A binder for this site on the plasmid pRiA4b Orf3-like domain-containing protein of Cysteiniphilum has to satisfy two kinds of chemistry. The target's loops present the aromatic rings of F92 and Y57, which invite nonpolar contact, among charged residues such as R55, K63 and D94, which are costly to shield from water without a partner. All structures and effects described here are computed, not measured.

Target sequence: MSEIWNIKIQVLDSYKKCEVKSTMTLEELCPFILKIFKFDNDHLHEFYMGKRTSRPYGDNVIKFKSHQESEITLDHLFPNDEQLNLFLHFDFGDSWIFRVMKYKKDATYNSRAKYPRVVSSVGENPMQYPEYEDDVY

Starting binder, a 91-residue helical miniprotein: SIRERKREVRRAVIAVYRADHEAERAGHEGAREILDAVIAQLAESDMPEIAEIAREVRERLEAGASVEEAFEELKRRLYALLDRLDDELRQ

Computed backbone of the complex, before any changes:
């Protein structure tokens, strides 16, 4: 039986606490992240691991190939001795970075709940395609 | 303008990432061919900083860098350029 984990998914100052199966794959995680932040899945993406401040193009990040995403699960990545975070780099032009962390305390399984799910949100979702005032003037 | 230059760098970044994704699925000869094509595309850029990055990465390849190293260098250099342009906009 898969454990249910508490994870935090953050983009800019907005974050959500989610309950997910520990066996959720990276292939499943990307569309979930985009859905809960109300982003259209209309661009390429890449997952990487690094320290909290790591950039997708910096040194010392561990990148995952797209073909690996169906095989890699959260319980392959967490916990890790380096205390690395998982990142989703979505839209290589606009460079949206979602940071994924596992909370230490696991969730209590709820047979009436559907997983994965959002259990709390802090901050407003950013707009994927904002309008700028200088564009109208 | 700085905004026009940012758009050019973003196009270059997208082109490099698309090429890299295509190269993942190609064999050894295919991956090099894809990389050479995107380098040639960037070398034709009207923005001299992009063209210089492309030329320098081509030199790294001729000196023995791997296809993977070249793709990562392109990404790193182009994002650094984008960061500098972002800083200019804030001033």
């Amino acid at each position: 039986m898969s454990e249910i984990w508490n994870i935090k998914i953050q983009v800019l100052d907005s974050y959500k606490k989610c309950e997910v199966k520990s066996t959720m794959t990276l292939e499943e995680l990307c569309p979930f992240i985009l859905k809960i932040f109300k982003f259209d899945n209309d661009h390429l993406h890449e997952f990487y691991m690094g320290k909290r401040t790591s950039r997708p193009y910096g040194d010392n990040v561990i990148k995952f190939k797209s073909h690996q995403e169906s095989e890699i699960t959260l319980d392959h990545l967490f916990p890790n001795d380096e205390q690395l975070n998982l990142f989703l780099h979505f839209d290589f032009g606009d460079s949206w970075i979602f940071r994924v962390m596992k909370y230490k305390k696991d969730a209590t399984y709820n047979s009436r709940a559907k997983y994965p799910r959002v259990v709390s949100s802090v901050g407003e979702n950013p707009m994927q395609y904002p309008e700028y005032e200088d564009d109208v003037y | 303008s700085i905004r026009e230059r940012k758009r050019e760098v973003r196009r270059a970044v997208i082109a490099v990432y698309r090429a890299d994704h295509e190269a993942e699925r190609a064999g050894h000869e295919g991956a090099r061919e894809i990389l050479d094509a995107v380098i040639a595309q960037l070398a034709e850029s009207d923005m001299p900083e992009i063209a210089e990055i492309a030329r320098e990465v081509r030199e790294r390849l001729e000196a023995g860098a791997s296809v993977e190293e070249a793709f990562e260098e392109l990404k790193r250099r182009l994002y650094a350029l984008l960061d500098r342009l972002d800083d200019e906009l804030r001033q």

The binder faces the site with helices 1 and 4. Each step edits the best design so far and is compared with it. Edited residues always belong to the binder.

## Step 1: V13F+E72Q+K75V

V13 rests on target F92, while E72 forms a salt bridge with target K63 and K75 lies near that same positive charge. In silico the variant holds level, and it is not kept. It binds in a different modelled pose, with F13 against target H76, and Q72 and V75 grazing target H67 and E71, so the tie says little about the original contacts.

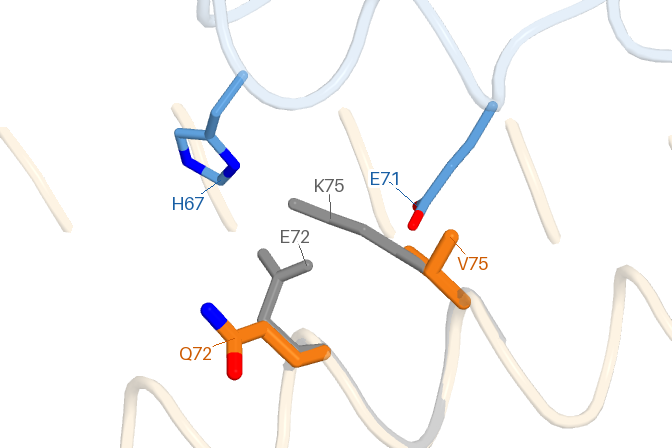
E72Q and K75V near target H67 and E71, with the old binder overlaid on the new pose, old side chains gray, new ones orange and target residues blue. Dashes in these pictures mark polar contacts in a single prediction; the description keeps to bonds found in a majority of the models.

## Step 2: R10Y

R10 lies against target G93. Tyrosine here underperforms badly in silico, and the binder has no reliable placement. A rigid ring may fit poorly against this loop, and it removes a positive charge near target D94.

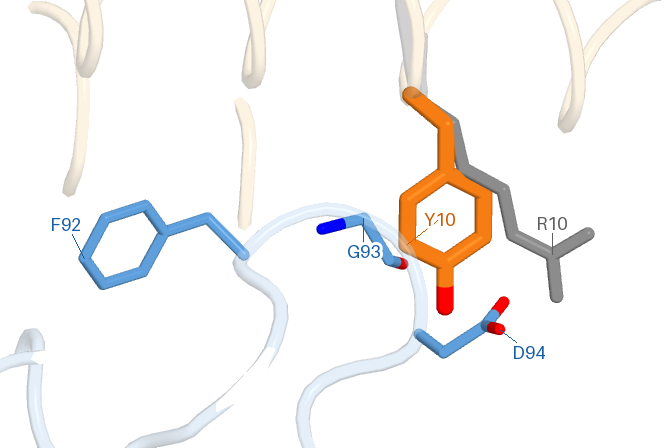
R10Y overlaid on the earlier pose, beside target F92, G93 and D94.

## Step 3: E24L+R76Y

E24 touches target K65 and hydrogen-bonds to target S66; R76 skims target Y57 and D59. The pair underperforms by a wide margin in silico. No dependable pose emerges. Leucine cannot make the hydrogen bond, but either edit could be responsible.

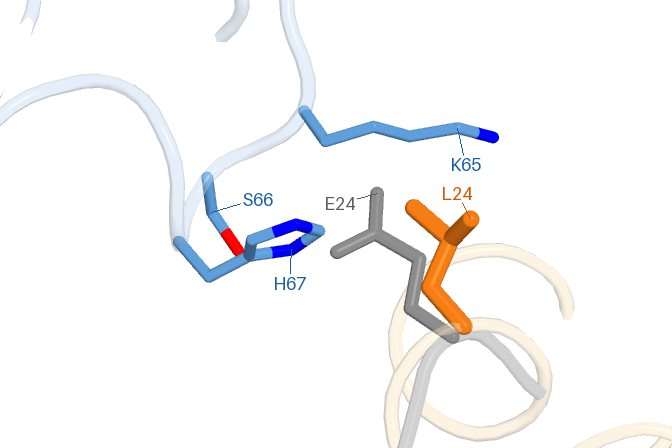
E24L overlaid on the earlier pose, near target K65, S66 and H67.

## Step 4: R3Q+E24L

R3 brushes target D134, and E24 again starts against target K65 and S66. In silico this combination also underperforms severely, leaving the pose uncertain. The shared E24L becomes a suspect, though it is not tested alone.

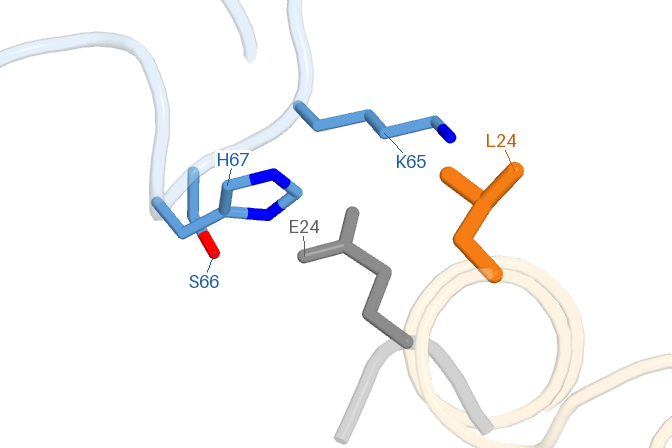
E24L with target K65, S66 and H67.

## Step 5: R10N+Y17M

R10 and Y17 cover neighbouring target residues, G93 and F92. Replacing both underperforms heavily in silico, with no settled arrangement of the chains. The loss of a long cation, an aromatic ring or both may loosen the hold on this loop.

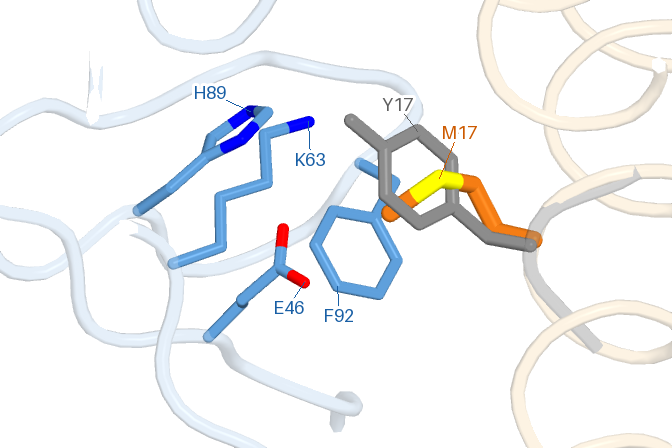
Y17M overlaid on the earlier pose, among target E46, K63, H89 and F92.

## Step 6: E33A+R77Q

Neither E33, in helix 2, nor R77, in helix 4, makes lasting contact with the target. The variant outperforms the starting binder in silico and becomes the best design so far. A33 and Q77 also stay clear of the target, and E24 now sits near the like-charged target E46. These contacts do not explain the gain.

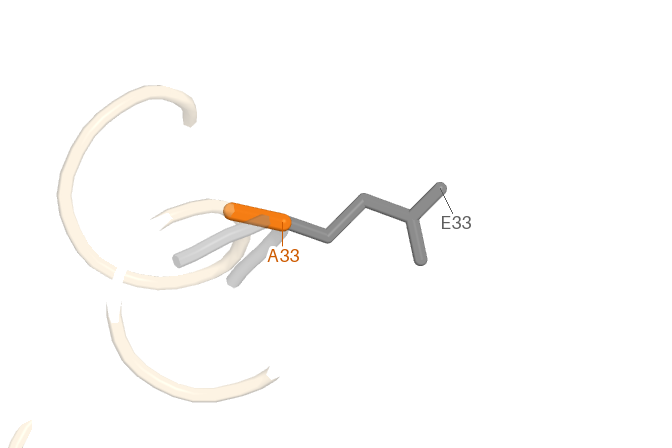
E33A, with no target residue close enough to draw.

## Step 7: R76K

In the current design, R76 leans on target Y57. Although it preserves the charge, the edit underperforms sharply in silico. With no credible pose to inspect, one can only infer that arginine's reach or flat guanidinium group suits the ring better than lysine's compact amine.

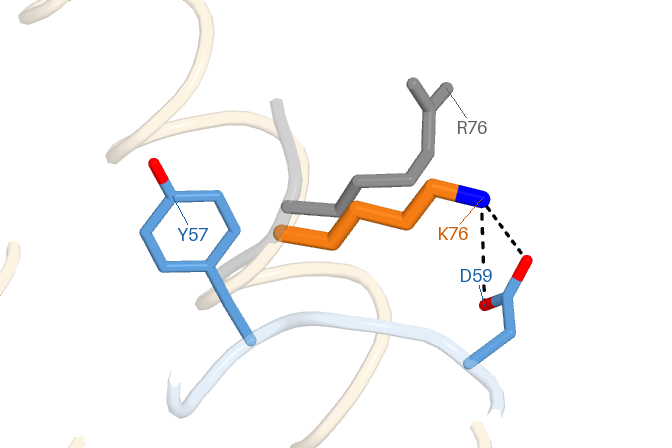
R76K beside target Y57 and D59.

## Step 8: R10K+I14V+D36R

R10 and I14 both contact target G93, whereas D36 in helix 2 has no steady partner on the target. This set strongly outperforms the best design so far in silico, and all three edits carry forward. K10 keeps the G93 contact and adds a salt bridge to target D94. The smaller V14 lightly touches target F92 and G93, and R36 remains outside the interface. The new ion pair is a plausible cause, but no edit is isolated.

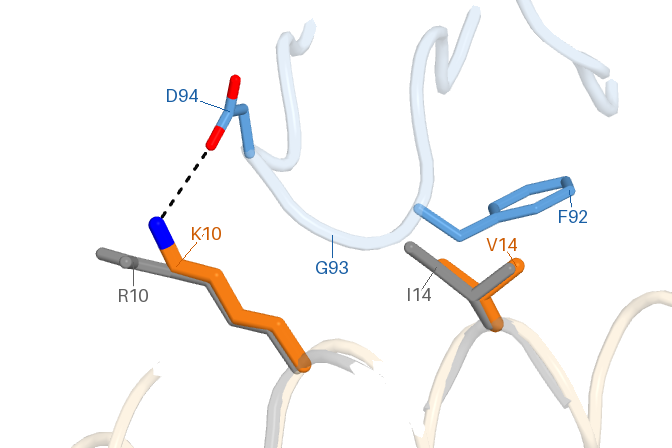
R10K and I14V beside target F92, G93 and D94.

## Step 9: R18K+K75Y

R18 grazes target L44, and K75 lies on target Y57, close to the positive target K63. In silico the result underperforms greatly and yields no trustworthy pose. Any relief of charge repulsion may be outweighed by tyrosine's bulk or by the change at 18.

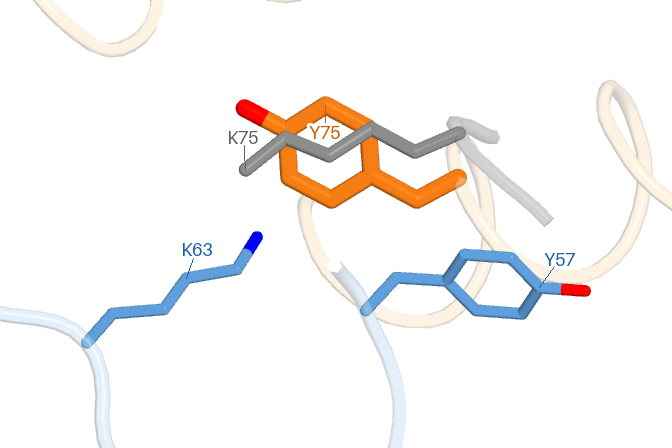
K75Y near target Y57 and K63.

## Step 10: V14A+Y17W+K75L

V14 skims target F92 and G93, Y17 presses on F92, and K75 sits by target Y57 and K63. Together the edits underperform badly in silico. The binder's position is unresolved; shrinking one side chain and enlarging its neighbour may spoil the fit around F92, though K75L could also contribute.

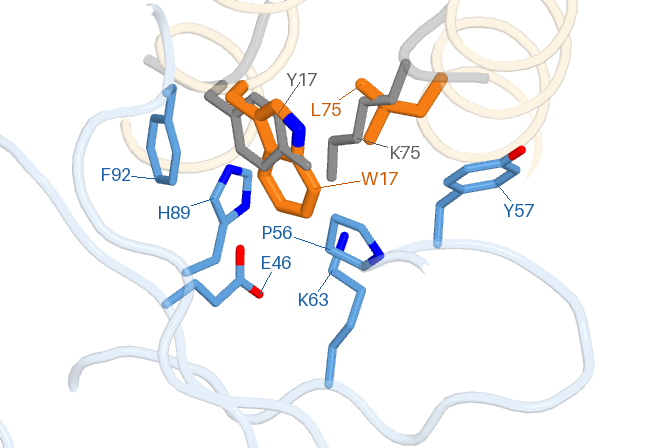
Y17W and K75L among target residues including Y57, K63, H89 and F92.

## Step 11: V14H+Y17M+E24L

V14 and Y17 border target F92, while E24 touches target K65 near the acidic target E46. A large loss follows: the variant underperforms in silico, without a convincing pose. Both Y17M and E24L appear in earlier losses, so the cause cannot be assigned.

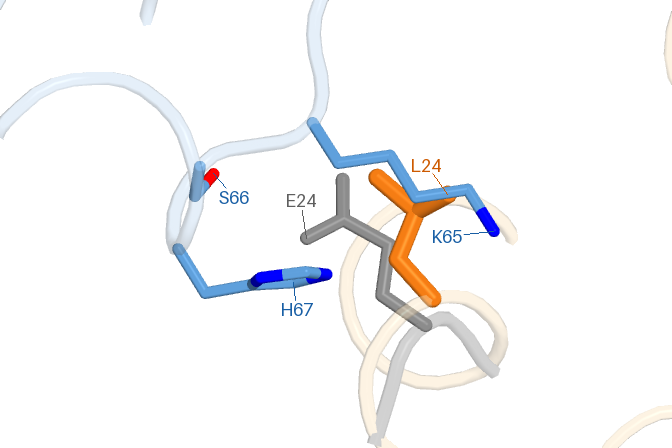
E24L overlaid on the earlier pose, next to target K65, S66 and H67.

## Step 12: Y17F+R18V+E72D

Y17 meets target F92 and R18 brushes target L44. E72 bridges to target K63 and hydrogen-bonds to the backbone of target G58. In silico these edits underperform by a long way, yet most contacts survive. F17 touches target H89 and F92, V18 grazes L44, and D72 retains the salt bridge. D72 contacts G58 without the hydrogen bond, suggesting that aspartate is too short to serve both partners, although the other edits may share the cost.

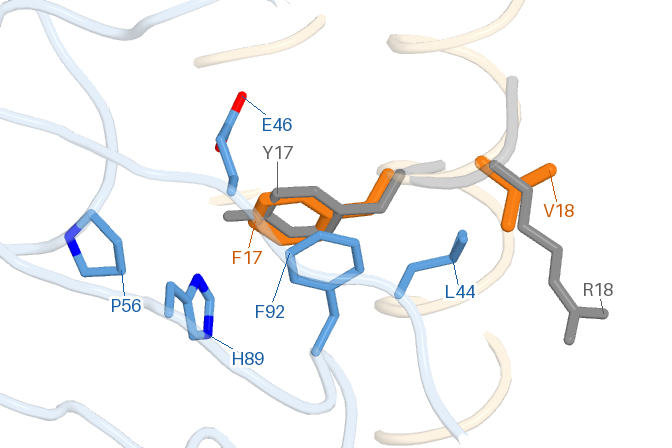
Y17F and R18V among target residues including L44, H89 and F92.

## Step 13: K10R+R18H

K10 lies on target G93 and pairs with target D94; R18 is at the edge of target L44. The variant underperforms steeply in silico. R10 only skims G93 and lacks the salt bridge. H18 and binder H21 settle on L44, and H21 hydrogen-bonds to target S66, but binder V13 and H21 leave target F92, and binder R3 loses its bridge to target D134. Helix 1 seems to trade away useful contacts, consistent with a preference for lysine at 10.

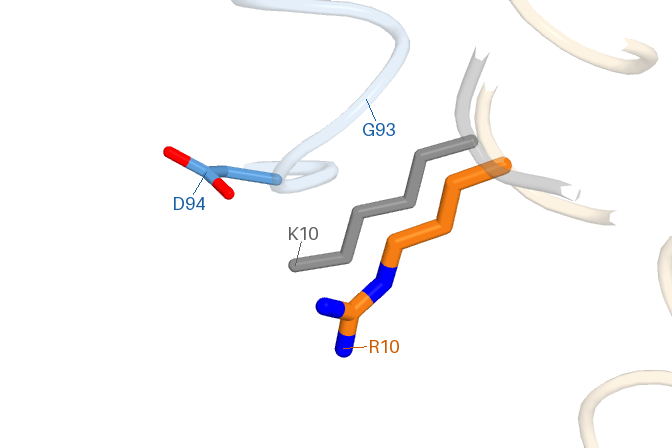
K10R beside target G93 and D94.

## Step 14: R25L

R25 makes only glancing contact with target S66. Leucine underperforms in silico, and has no steady target contact. Binder D20 also moves away from the like-charged target E46, evidently without compensating. A long polar side chain may suit this rim better, though the contacts explain little.

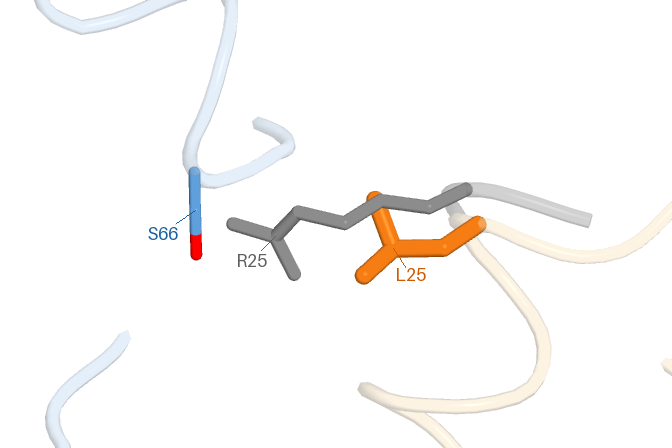
R25L near target S66.

## Step 15: H21R+E24K+R25K

H21 rests on target F92, E24 lies by target K65 and E46, and R25 grazes target S66. In silico the trio underperforms drastically, and no pose can be trusted. Added positive charge might complement E46, but it could also repel K65 or sit poorly against F92.

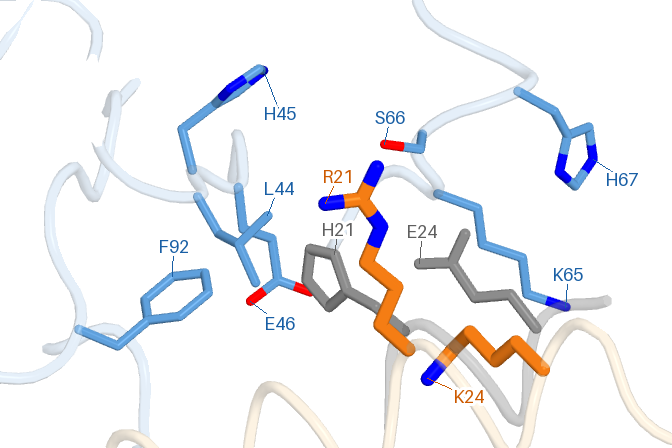
H21R and E24K among target residues including E46, K65, S66 and F92.

## Step 16: K10T+Y79W

K10 contacts target G93 and D94. Y79 nestles against target Y57 and H89, hydrogen-bonding to H89 and the backbone of target F92. The pair underperforms by a large margin in silico, and the pose shifts. W79 touches all three residues without either hydrogen bond, and T10 has no salt bridge. Binder Y17 gains a hydrogen bond to target E46, but the R3 bridge and H21's contact with F92 disappear. Extra ring surface apparently cannot replace the lost polar pairings.

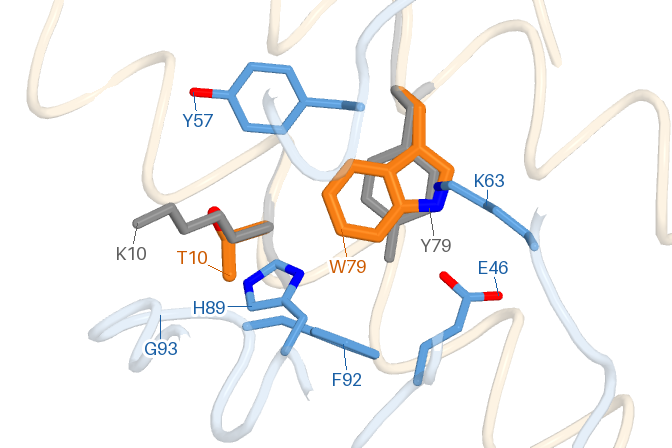
Y79W and K10T near target Y57, H89, F92 and G93, with the old binder overlaid on the new pose.

## Step 17: H21M

H21 sits against target F92. Methionine outperforms it in silico and is carried forward. M21 keeps that contact, binder V14 and R18 close onto target F92 and L44 respectively, and binder D20 no longer lies near target E46. A flexible, nonpolar side chain probably moulds to the ring better than histidine, letting the helix seat more snugly.

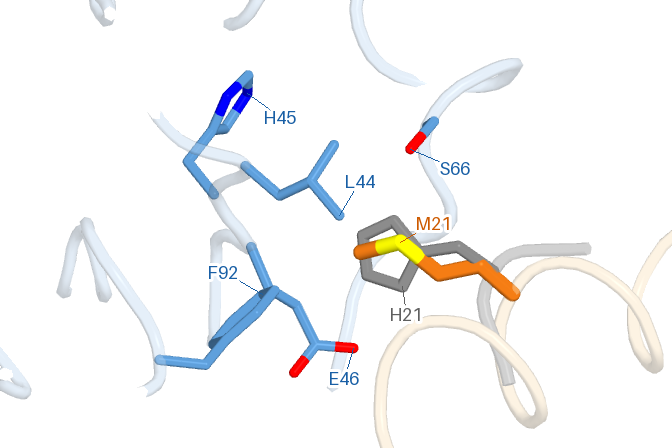
H21M among target L44, H45, E46, S66 and F92.

## Step 18: E72V

E72 touches target G58, hydrogen-bonds to its backbone and pairs with target K63. In silico, valine underperforms. It merely brushes target Y57 and D59, and binder Y79 loses its contact and hydrogen bond with target H89. In this pose, glutamate appears to anchor helix 4 for its neighbours too.

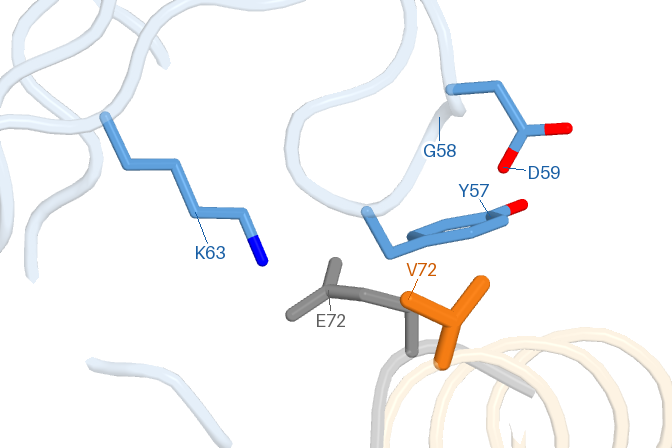
E72V near target Y57, G58, D59 and K63.

## What the target asks of a binder

The best design overall comes from step 17 and carries R10K+I14V+H21M+E33A+D36R+R77Q. In silico it far outperforms the start, with a confidently predicted interface.

Final sequence: SIRERKREVKRAVVAVYRADMEAERAGHEGARAILRAVIAQLAESDMPEIAEIAREVRERLEAGASVEEAFEELKRQLYALLDRLDDELRQ

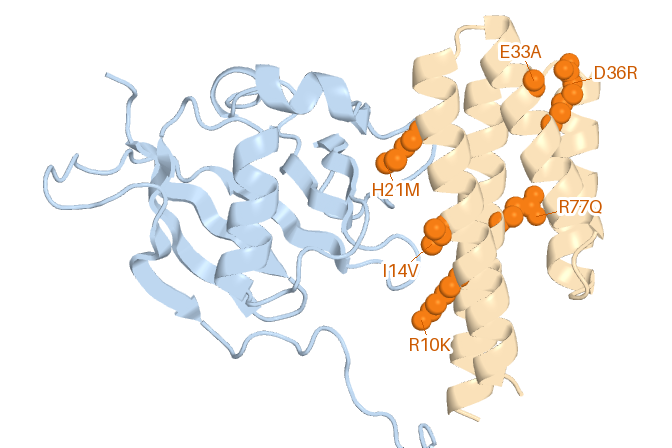
The final complex, with the target pale blue, the binder pale orange and side chains that differ from the start as orange spheres.

On helix 1, the predictions favor surrounding target F92 with nonpolar surface from binder V13, V14, Y17 and M21, with R18 against target L44. Long cations supply the salt bridges, K10 to target D94 and R3 to target D134.

On helix 4, they favor E72, long enough to reach both target K63 and the G58 backbone, and Y79, which combines ring packing with hydrogen bonds to target H89 and the F92 backbone. Binder K75 and R76 lie on target Y57, and D83 pairs with target R55.

Single edits argue against tyrosine at 10, leucine at 25, valine at 72 and even lysine at 76. Replacing Y17 or E24 also looks risky, though that evidence comes only from combined edits. In these models, nonpolar character helps beside F92, while the surrounding polar positions appear to need the right length and shape as well as the right charge.